# Tuning an antibody Fv against PA14_14150

The target is UPF0213 protein PA14_14150 from Pseudomonas aeruginosa.

Target sequence: MSEATAATAAIGKCWSVYLVRAENGALYCGISDDPLRRFDTHCSGKGARFFHSSPARALVYVEACASKGDALRRERAIKALSKRAKERLLVGVPVLREVGEPAI

Starting Fv, numbered sequentially along each chain: VH: QVQLVQSGAEVKKPGASVKVSCKAFGYTSTDAVIHWVRQAPGQGLEWVGWILLLYGQINYAQKFQGRVTMTRDTSISTAYMELSRLRSDDTAVYYCARLEVSPTGYKYFGYWGQGTMVTVSS VL: DIQMTQSPSSVSASVGDRVTIACRASQSIEDQLNWYQQRPGKAPQLLIYAASTLQSGVPSRFSGSGSGTDFTLTINSLQPEDFATYYCQQSGQLPFTFGGGTKLEIK

Co-folded model of the target and the binder:
């Protein structure tokens, strides 16, 4: 019935699920409405405990979701994936930010 | 439903540039990756590059490095591909396609634009 | 880059026939292979992803198989609308690459 308007609503705050690669190679999954800033928080040591023994290295995946509830459901689904399946998610998406590389 | 609509056909002389647009309609995630693929008359499919709409990151096939520029305007859900210093062997239909990701990480092109014919002739 | 080789480059067949199309990757791509159909004058359309998973709306006469480096697309009981060009495409690593295509013509 309704055709979406010719312009999708302007980009505003939206919740995303994201993956961060730790130095030991493990992948951390979280949600955020600002995954770049959240990644920086993880790198500073003020983020998740996951990074206490293996520091955050790179933001390797971001997937926008329609709502926070959708992001939480997607986070749960991604956490249930095998390591191989999580690695498949990363193909075709560049590393979005690395520790020690400013936003430029 | 997602639909990709491309700009119209172009006729160009050698040495000129062309800019093709690809506008997404329907629900489109701002993290979409748009790929560009071309097809010369009677030939197969050749990958040109991609752009991540959310952050504008790009990756170009080596063959086009230095001649192709991909940009986007997320406020109107539109990707652009510009090819400069055109040659007659750049004559092709240029397609945009949206990369889809299955829940378990498989990648494929589920939505394609209708194609834009670019003819380069003297 | 991963090279994708399709064979045959063309095939003639009749309505009702069973047709197979082969695709070989230059290195293992596991099951990360897609098949597309392109009718004359149209954009490609996805038929199969992950080697064997049919896209929604694709008739069950299409099937895919294989893993590693060797893959096949099979069309059972060919229909008039199936006369088109078919492309395989690997999605295991960038750059994603396509086979050279197989043109299916009516006999």
């Amino acid at each position: 019935m309704s055709e979406a308007t010719a312009a999708t609503a302007a980009i505003g705050k939206c919740w995303s699920v994201y993956l961060v690669r730790a130095e030991n190679g493990a992948l951390y999954c979280g949600i955020s409405d600002d995954p770049l800033r959240r990644f920086d928080t993880h790198c500073s040591g003020k983020g998740a405990r996951f990074f206490h023994s293996s520091p955050a290295r790179a933001l390797v995946y971001v997937e926008a979701c329609a709502s926070k509830g959708d992001a939480l459901r997607r986070e749960r689904a991604i956490k249930a994936l095998s390591k191989r399946a999580k690695e498949r998610l990363l193909v075709g998406v560049p590393v979005l930010r690395e520790v020690g590389e400013p936003a430029i | 439903q997602v639909q990709l609509v491309q700009s119209g056909a172009e006729v160009k002389k050698p040495g000129a540039s062309v800019k093709v647009s690809c506008k997404a309609f329907g629900y489109t995630s701002t993290d979409a990756v748009i790929h560009w693929v071309r097809q010369a008359p009677g030939q197969g499919l050749e990958w040109v590059g991609w752009i991540l709409l959310l952050y504008g990151q790009i990756n170009y096939a080596q063959k086009f490095q230095g001649r192709v520029t991909m940009t986007r305007d997320t406020s109107i859900s539109t990707a652009y591909m510009e090819l400069s210093r055109l040659r007659s062997d750049d004559t092709a239909v240029y397609y945009c396609a949206r990369l889809e990701v299955s829940p378990t990480g498989y990648k494929y092109f589920g939505y394609w634009g209708q194609g834009t014919m670019v003819t380069v002739s003297s | 880059d991963i090279q994708m080789t399709q064979s045959p480059s063309s095939v003639s067949a009749s309505v009702g026939d069973r047709v197979t199309i082969a695709c070989r990757a230059s290195q293992s791509i596991e099951d990360q292979l897609n098949w597309y159909q392109q009718r004359p004058g149209k954009a490609p359309q996805l038929l199969i992803y992950a080697a064997s998973t049919l896209q929604s709306g694709v008739p069950s006469r299409f099937s895919g198989s294989g893993s590693g480096t060797d893959f096949t697309l099979t069309i059972n009981s060919l229909q008039p609308e199936d006369f088109a060009t078919y492309y395989c495409q690997q999605s295991g690593q960038l750059p994603f690459t396509f086979g050279g295509g197989t043109k299916l013509e009516i006999k």

Nothing here is measured in a laboratory: all structures and outcomes are computed predictions.

## The VH loops

How does predicted binding shift, if at all, with VH Leu52Phe in CDR-H2?

Result: It shifts upward. The starting Fv has no reliably modelled placement on the target, whereas this design docks with Phe52 against target Pro94 and Leu96. A broad aromatic ring plausibly suits these nonpolar side chains. This design becomes the baseline, the best so far, on which the next is built.

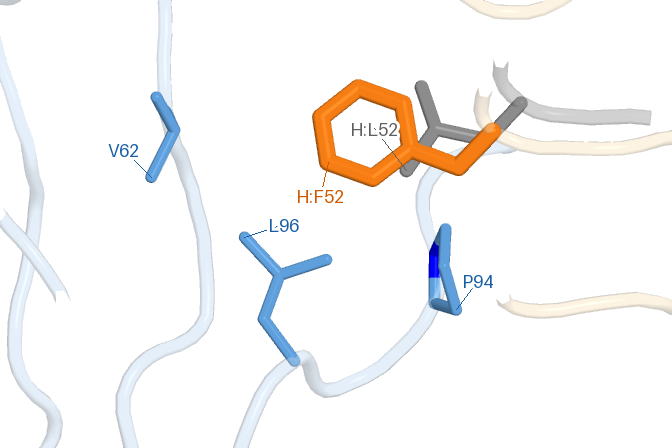
VH Leu52Phe near target Val62, Pro94 and Leu96, with the old side chain gray, the new one orange and target residues blue. Dashes in these pictures mark polar contacts in a single prediction; the text follows the consensus of the predictions, so the two can differ.

Would VH Asp31Asn in CDR-H1 be expected to mature affinity?

Result: No, predicted affinity stays flat. Asp31 has no consistent partner, while the neutral Asn31 rests against target Ala64 and hydrogen-bonds to its backbone. Elsewhere, VH gains contacts near the target's N-terminus, but VL Phe96 loses target Val91. The baseline keeps Asp31.

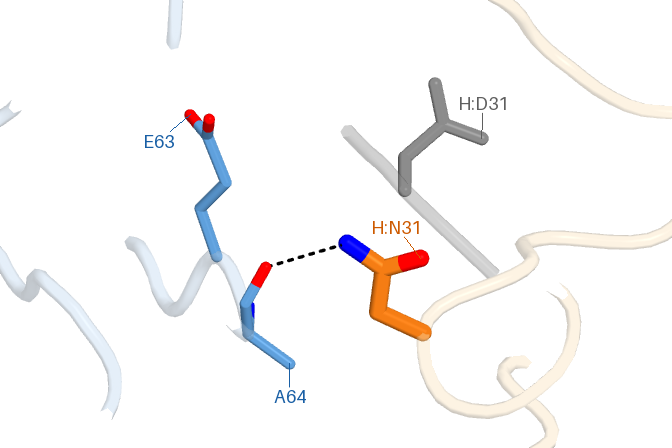
VH Asp31Asn near target Glu63 and Ala64, with the old binder overlaid on the new pose.

Is the design with VH Gly105Tyr and Lys107Ile, both in CDR-H3, predicted to bind more tightly than the baseline?

Result: No, far less tightly. In the baseline, Gly105 grazes target Arg88 and Leu89, and Lys107 hydrogen-bonds to the backbone of target Leu89 and Val91. With both replaced, no dependable pose emerges. Tyrosine may crowd the target helix, and an isoleucine side chain cannot donate hydrogen bonds, but this design cannot separate the two effects. Neither is kept.

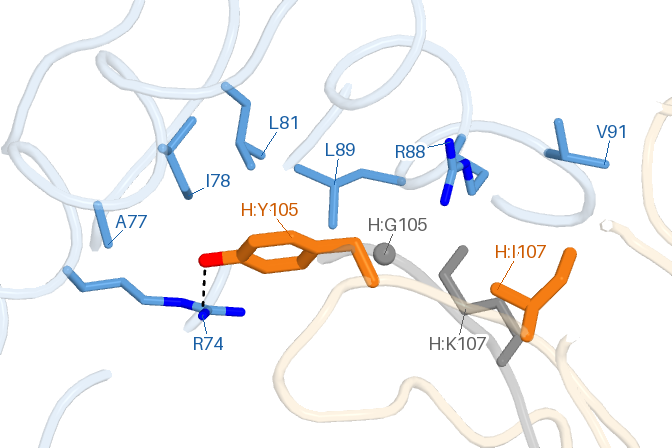
VH Gly105Tyr and Lys107Ile with target residues including Arg74, Leu81, Arg88 and Leu89.

What happens to predicted binding with VH Thr30Arg in CDR-H1 and Gln57Asn in CDR-H2?

Result: It hardly shifts. Thr30 only brushes target Ala64, while the longer Arg30 reaches target Ala6 and Cys14. The shorter Asn57 gives up glutamine's hydrogen bond to the target Leu96 backbone and its close fit against Pro94 and Leu96. Gains and losses may cancel, and the baseline stands.

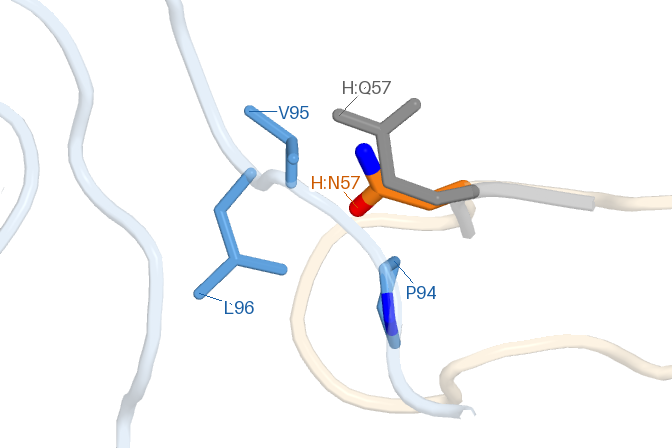
VH Gln57Asn beside target Pro94, Val95 and Leu96.

Would VH Thr30Arg paired with Lys107Arg count as affinity-maturing?

Result: No, computed affinity stays about level. Arg107 repeats lysine's hydrogen bonds to the backbone of target Leu89 and Val91, as one long, positive donor might when replacing another. Arg30 again lies against target Cys14, without evident benefit. Both substitutions are dropped.

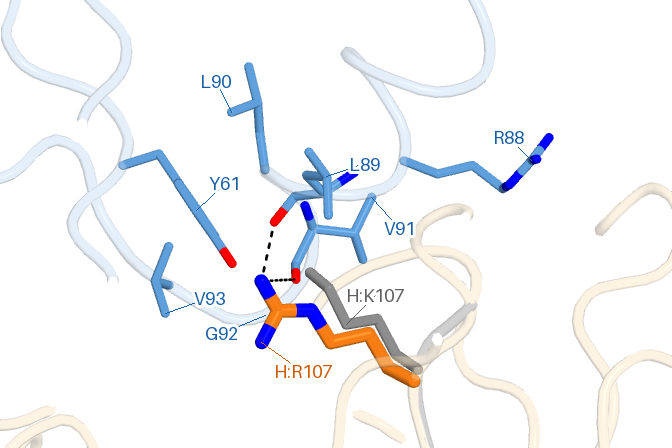
VH Lys107Arg with target Tyr61 and the stretch from Arg88 to Val93.

## CDR-H3 and its neighbouring loops

Does the design with VH Lys107Ser and, in CDR-L3, VL Leu94Gln bind more tightly in the prediction?

Result: Yes, far more tightly. Ser107 gives up lysine's hydrogen bonds and merely skims target Gly92. VL Leu94 lies against that glycine in the baseline, whereas Gln94 hydrogen-bonds to the backbone of target Val91.

The pose also shifts, bringing VH Asp31, Leu54 and Leu99 against target Glu63, Val62 and Gly92, respectively. Removing a long, charged side chain may let the Fv settle differently, though this design alone cannot assign the credit. Both substitutions enter the baseline.

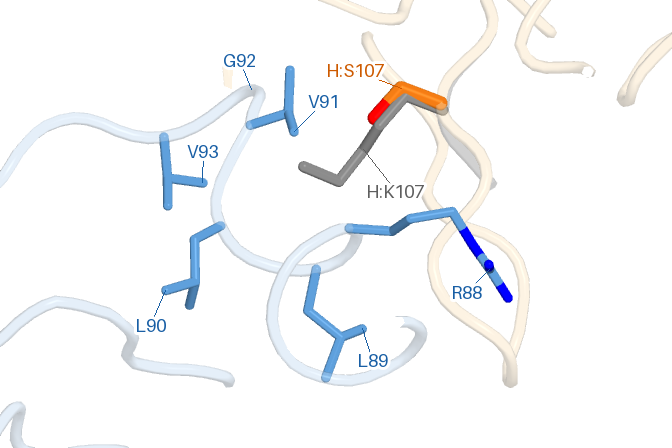
VH Lys107Ser beside target Arg88 through Val93.

Which way, if either, does VH Gly105His move predicted binding?

Result: Sharply downward. Gly105 sits lightly against target Ala85, Arg88 and Leu89, and with histidine the Fv has no convincing placement. Glycine lacks a side chain and allows unusual backbone angles, so it may provide clearance from this helix or a turn the loop needs. Gly105 stays.

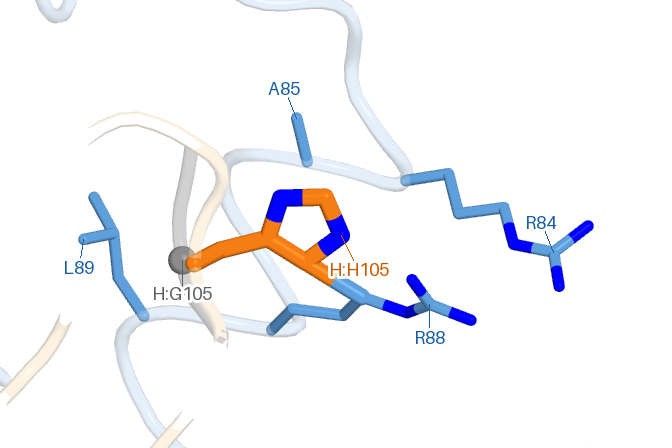
VH Gly105His with target Arg84, Ala85, Arg88 and Leu89.

Would VH Asp31Asn mature affinity on the present baseline?

Result: No, predicted affinity is again flat. Asp31 now contacts target Glu63 and Ala64 and hydrogen-bonds to the Ala64 backbone, while Asn31 retains only the packing against Ala64. New contacts from VH Tyr27 to target Cys65 and Ala66 may compensate. The baseline is unchanged.

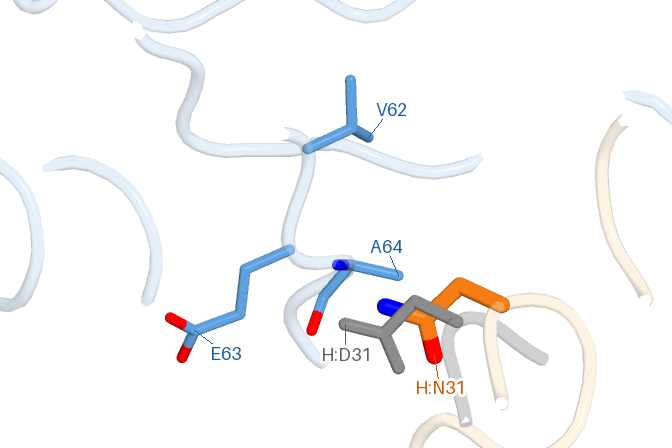
VH Asp31Asn beside target Val62, Glu63 and Ala64.

Is the VH Ser107Ile design expected to hold the target more tightly than the baseline?

Result: No, much less tightly. Ile107 gains a nonpolar contact with target Val91, where serine only skims Gly92, but VH Asp31 and Leu54 lose their packing on the target strand from Val62 to Ala64. A branched, hydrophobic side chain here may improve the local fit while disturbing the wider interface. Ser107 is retained.

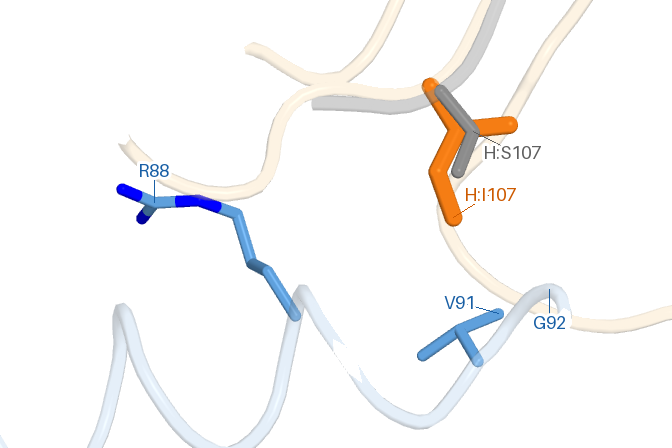
VH Ser107Ile near target Arg88, Val91 and Gly92.

How does modelled binding respond to VH Gly105Glu?

Result: It falls steeply. A negative charge might seem a good match for nearby target Arg88, yet glycine's light contact with the helix gives way to an uncertain pose. Since histidine fares similarly, space or loop shape probably matters more than charge. The baseline keeps glycine.

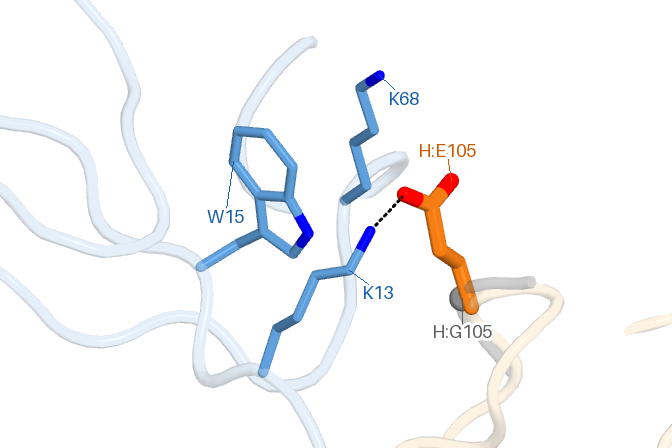
VH Gly105Glu with target Lys13, Trp15 and Lys68, the old binder overlaid on the new pose.

Would VH Val101Ile in CDR-H3 be considered an affinity-maturing substitution?

Result: Yes, it matures predicted affinity. Both side chains rest against target Leu89, so the contacts alone do not explain the gain. Isoleucine keeps valine's branching and adds one carbon, which may fill the space beside the leucine more fully. Ile101 joins the baseline.

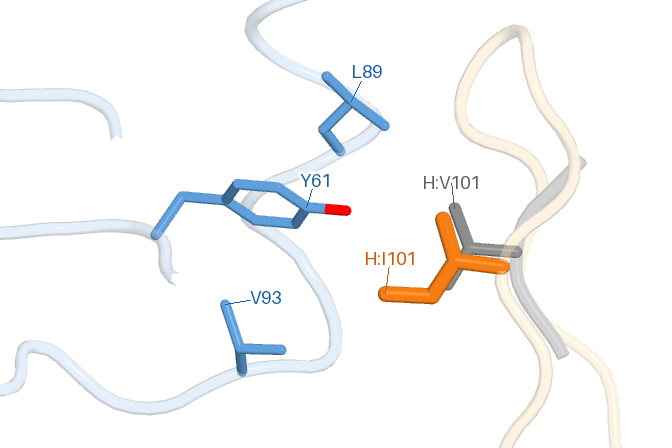
VH Val101Ile near target Tyr61, Leu89 and Val93.

## CDR-H2, CDR-H3 and the VL loops

Do VH Trp50Leu and Gln57Asn in CDR-H2, together with VL Gly92Tyr in CDR-L3, give tighter predicted binding?

Result: Yes, tighter. Leu50 preserves tryptophan's contact with target Pro94. Asn57 lies against target Pro94 and Leu96 and hydrogen-bonds to the backbone of Val95 as well as Leu96, glutamine's partner. VL Tyr92, like the glycine it replaces, only grazes target Val91.

VH His35 also gains a hydrogen bond to the backbone of target Gly92, perhaps because the smaller Leu50 lets that loop approach. Asn57 brings no gain in its earlier pairing, so context seems to matter, and no single substitution can be credited. All three are carried forward.

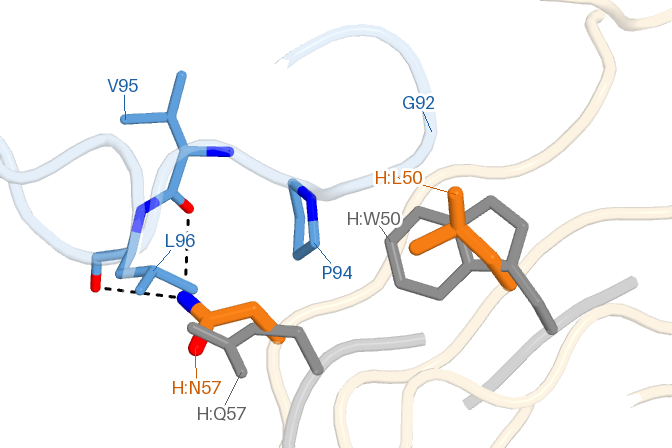
VH Gln57Asn and Trp50Leu with target Gly92, Pro94, Val95 and Leu96.

How does predicted binding shift with VH Ser107Arg, VL Glu30Arg in CDR-L1 and VL Tyr92Thr?

Result: It shifts far downward. In the baseline, VL Glu30 forms a salt bridge with target Arg84, while the other two positions make only glancing contacts. The new design has no trustworthy pose. Added positive charge near target Arg84 and Arg88 could be repulsive, although the individual effects are unresolved. None is kept.

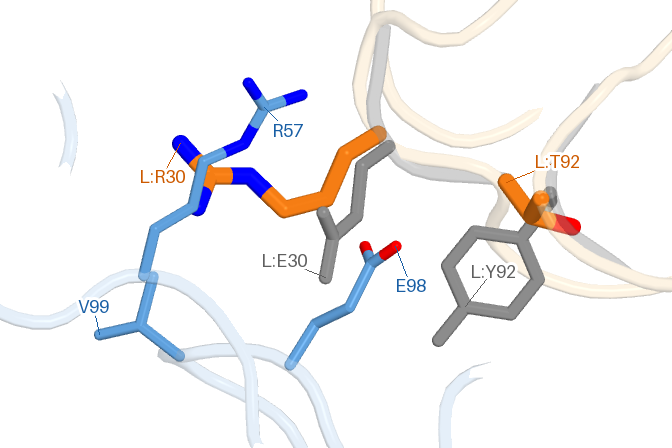
VL Glu30Arg and Tyr92Thr with target Arg57, Glu98 and Val99, the old binder overlaid on the new pose.

Does VH Ser107Gln qualify as affinity-maturing?

Result: No, expected affinity stays flat. Where serine hardly reaches the target, Gln107 touches target Val91 and hydrogen-bonds to the backbone of Arg88, Leu89 and Gly92. However, VH Ile101 loses target Leu89, which may offset those bonds. A longer side chain appears tolerable here when it is neutral and polar. Ser107 remains.

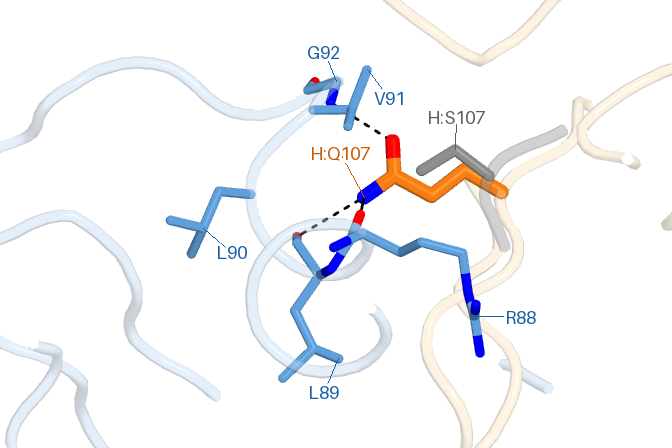
VH Ser107Gln beside target Arg88 through Gly92.

Is a design with VH Leu50Trp, VH Thr104Gly in CDR-H3 and VL Tyr92Asp predicted to bind more tightly?

Result: No, far less tightly. Gly104 keeps the backbone hydrogen bond to target Arg88 but loses threonine's packing against Leu81. Trp50 still meets target Pro94, and VL Asp92 stays at the fringe of target Val91. The pose shifts, and VH His35 and Asn57 lose their hydrogen bonds to target Gly92 and Val95. That fits the idea that Leu50 leaves useful room, but any of the three could contribute. The baseline stands.

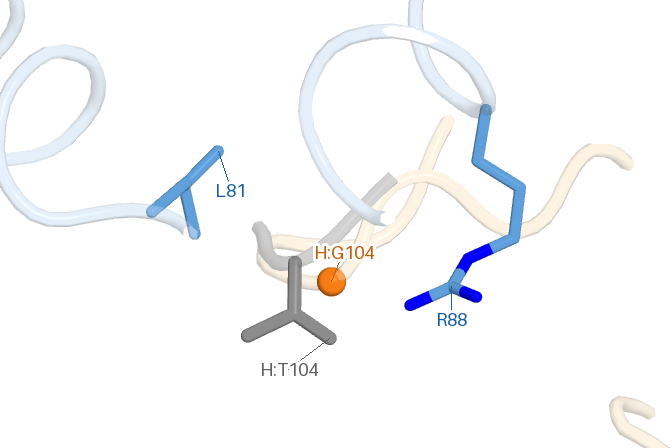
VH Thr104Gly near target Leu81 and Arg88.

What does the reversal VL Gln94Leu do to computed binding?

Result: It leaves it about the same. Leu94 loses the hydrogen bond to the target Val91 backbone, while VH Tyr27 and Thr28 pick up contacts near the target's N-terminus. That bond seems dispensable here, hinting that VH Lys107Ser matters more in the earlier paired gain, though the background now differs. The baseline keeps Gln94.

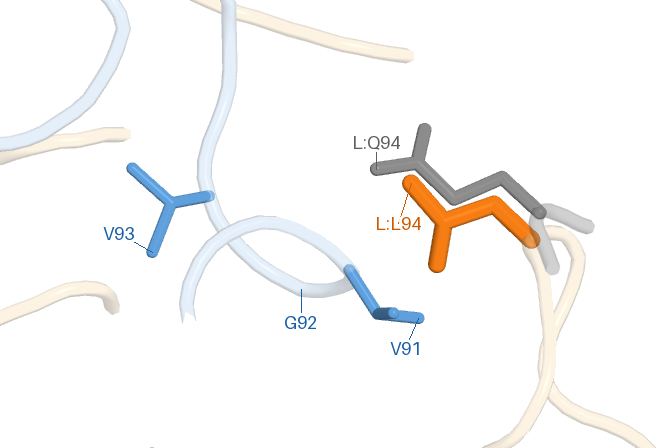
VL Gln94Leu beside target Val91, Gly92 and Val93.

Would VH Phe52Met, Tyr55Met and Asn59Glu, all in CDR-H2, mature affinity?

Result: No, predicted affinity holds steady. Met52 covers target Pro94 and Leu96 as phenylalanine does, suggesting that a ring is not essential. Met55 keeps target Leu36 but trades Leu96 for Ser2. Glu59 turns a faint contact into packing against target Pro94 and a hydrogen bond to the Val95 backbone. Opposing effects could be hidden in this group, and it is not adopted.

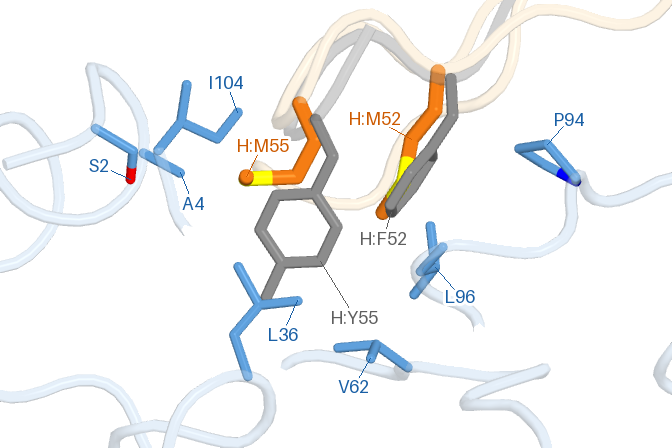
VH Tyr55Met and Phe52Met with target residues including Ser2, Leu36, Pro94 and Leu96.

## The whole interface

The best design carries VH Trp50Leu, Leu52Phe, Gln57Asn, Val101Ile and Lys107Ser, with VL Gly92Tyr and Leu94Gln. Its interface is confidently modelled, and its predicted binding is far better than that of the starting Fv.

Final sequences: VH: QVQLVQSGAEVKKPGASVKVSCKAFGYTSTDAVIHWVRQAPGQGLEWVGLIFLLYGNINYAQKFQGRVTMTRDTSISTAYMELSRLRSDDTAVYYCARLEISPTGYSYFGYWGQGTMVTVSS VL: DIQMTQSPSSVSASVGDRVTIACRASQSIEDQLNWYQQRPGKAPQLLIYAASTLQSGVPSRFSGSGSGTDFTLTINSLQPEDFATYYCQQSYQQPFTFGGGTKLEIK

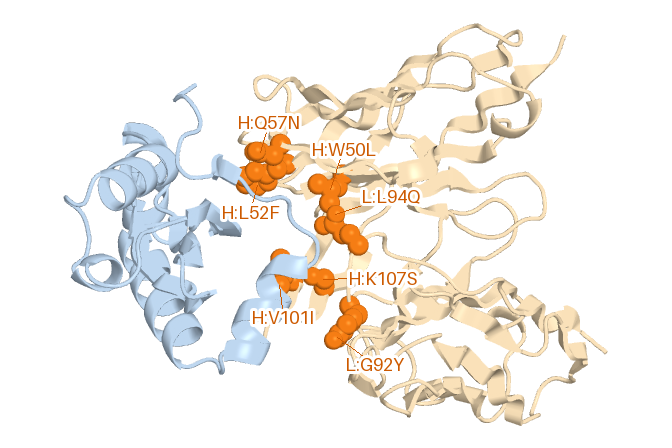
The final complex, with the target pale blue, the binder pale orange and side chains that differ from the start as orange spheres.

The predictions favor a binder that covers the target from Val91 to Leu96 with nonpolar side chains while hydrogen-bonding to its backbone. VH Leu50, Phe52 and Tyr55 and VL Phe96 supply packing, and VH His35 and Asn57 supply polar partners. Methionines at VH 52 and 55 are tolerated alongside Glu59, and VL 94 accepts glutamine or leucine.

Along the target's Leu81 to Leu89 stretch, the predictions favor isoleucine at VH 101, glycine at VH 105 and a neutral, polar serine or glutamine at VH 107. VH Thr104 against target Leu81 and VL Glu30 opposite target Arg84 look worth preserving, though each is replaced only in combination.

Extra contacts with the target's N-terminus come with no predicted gain. The predictions argue most clearly against adding a bulky or charged side chain at VH 105 or placing isoleucine at VH 107 and, less certainly, against restoring VH Trp50 or adding positive charge near target Arg84 and Arg88.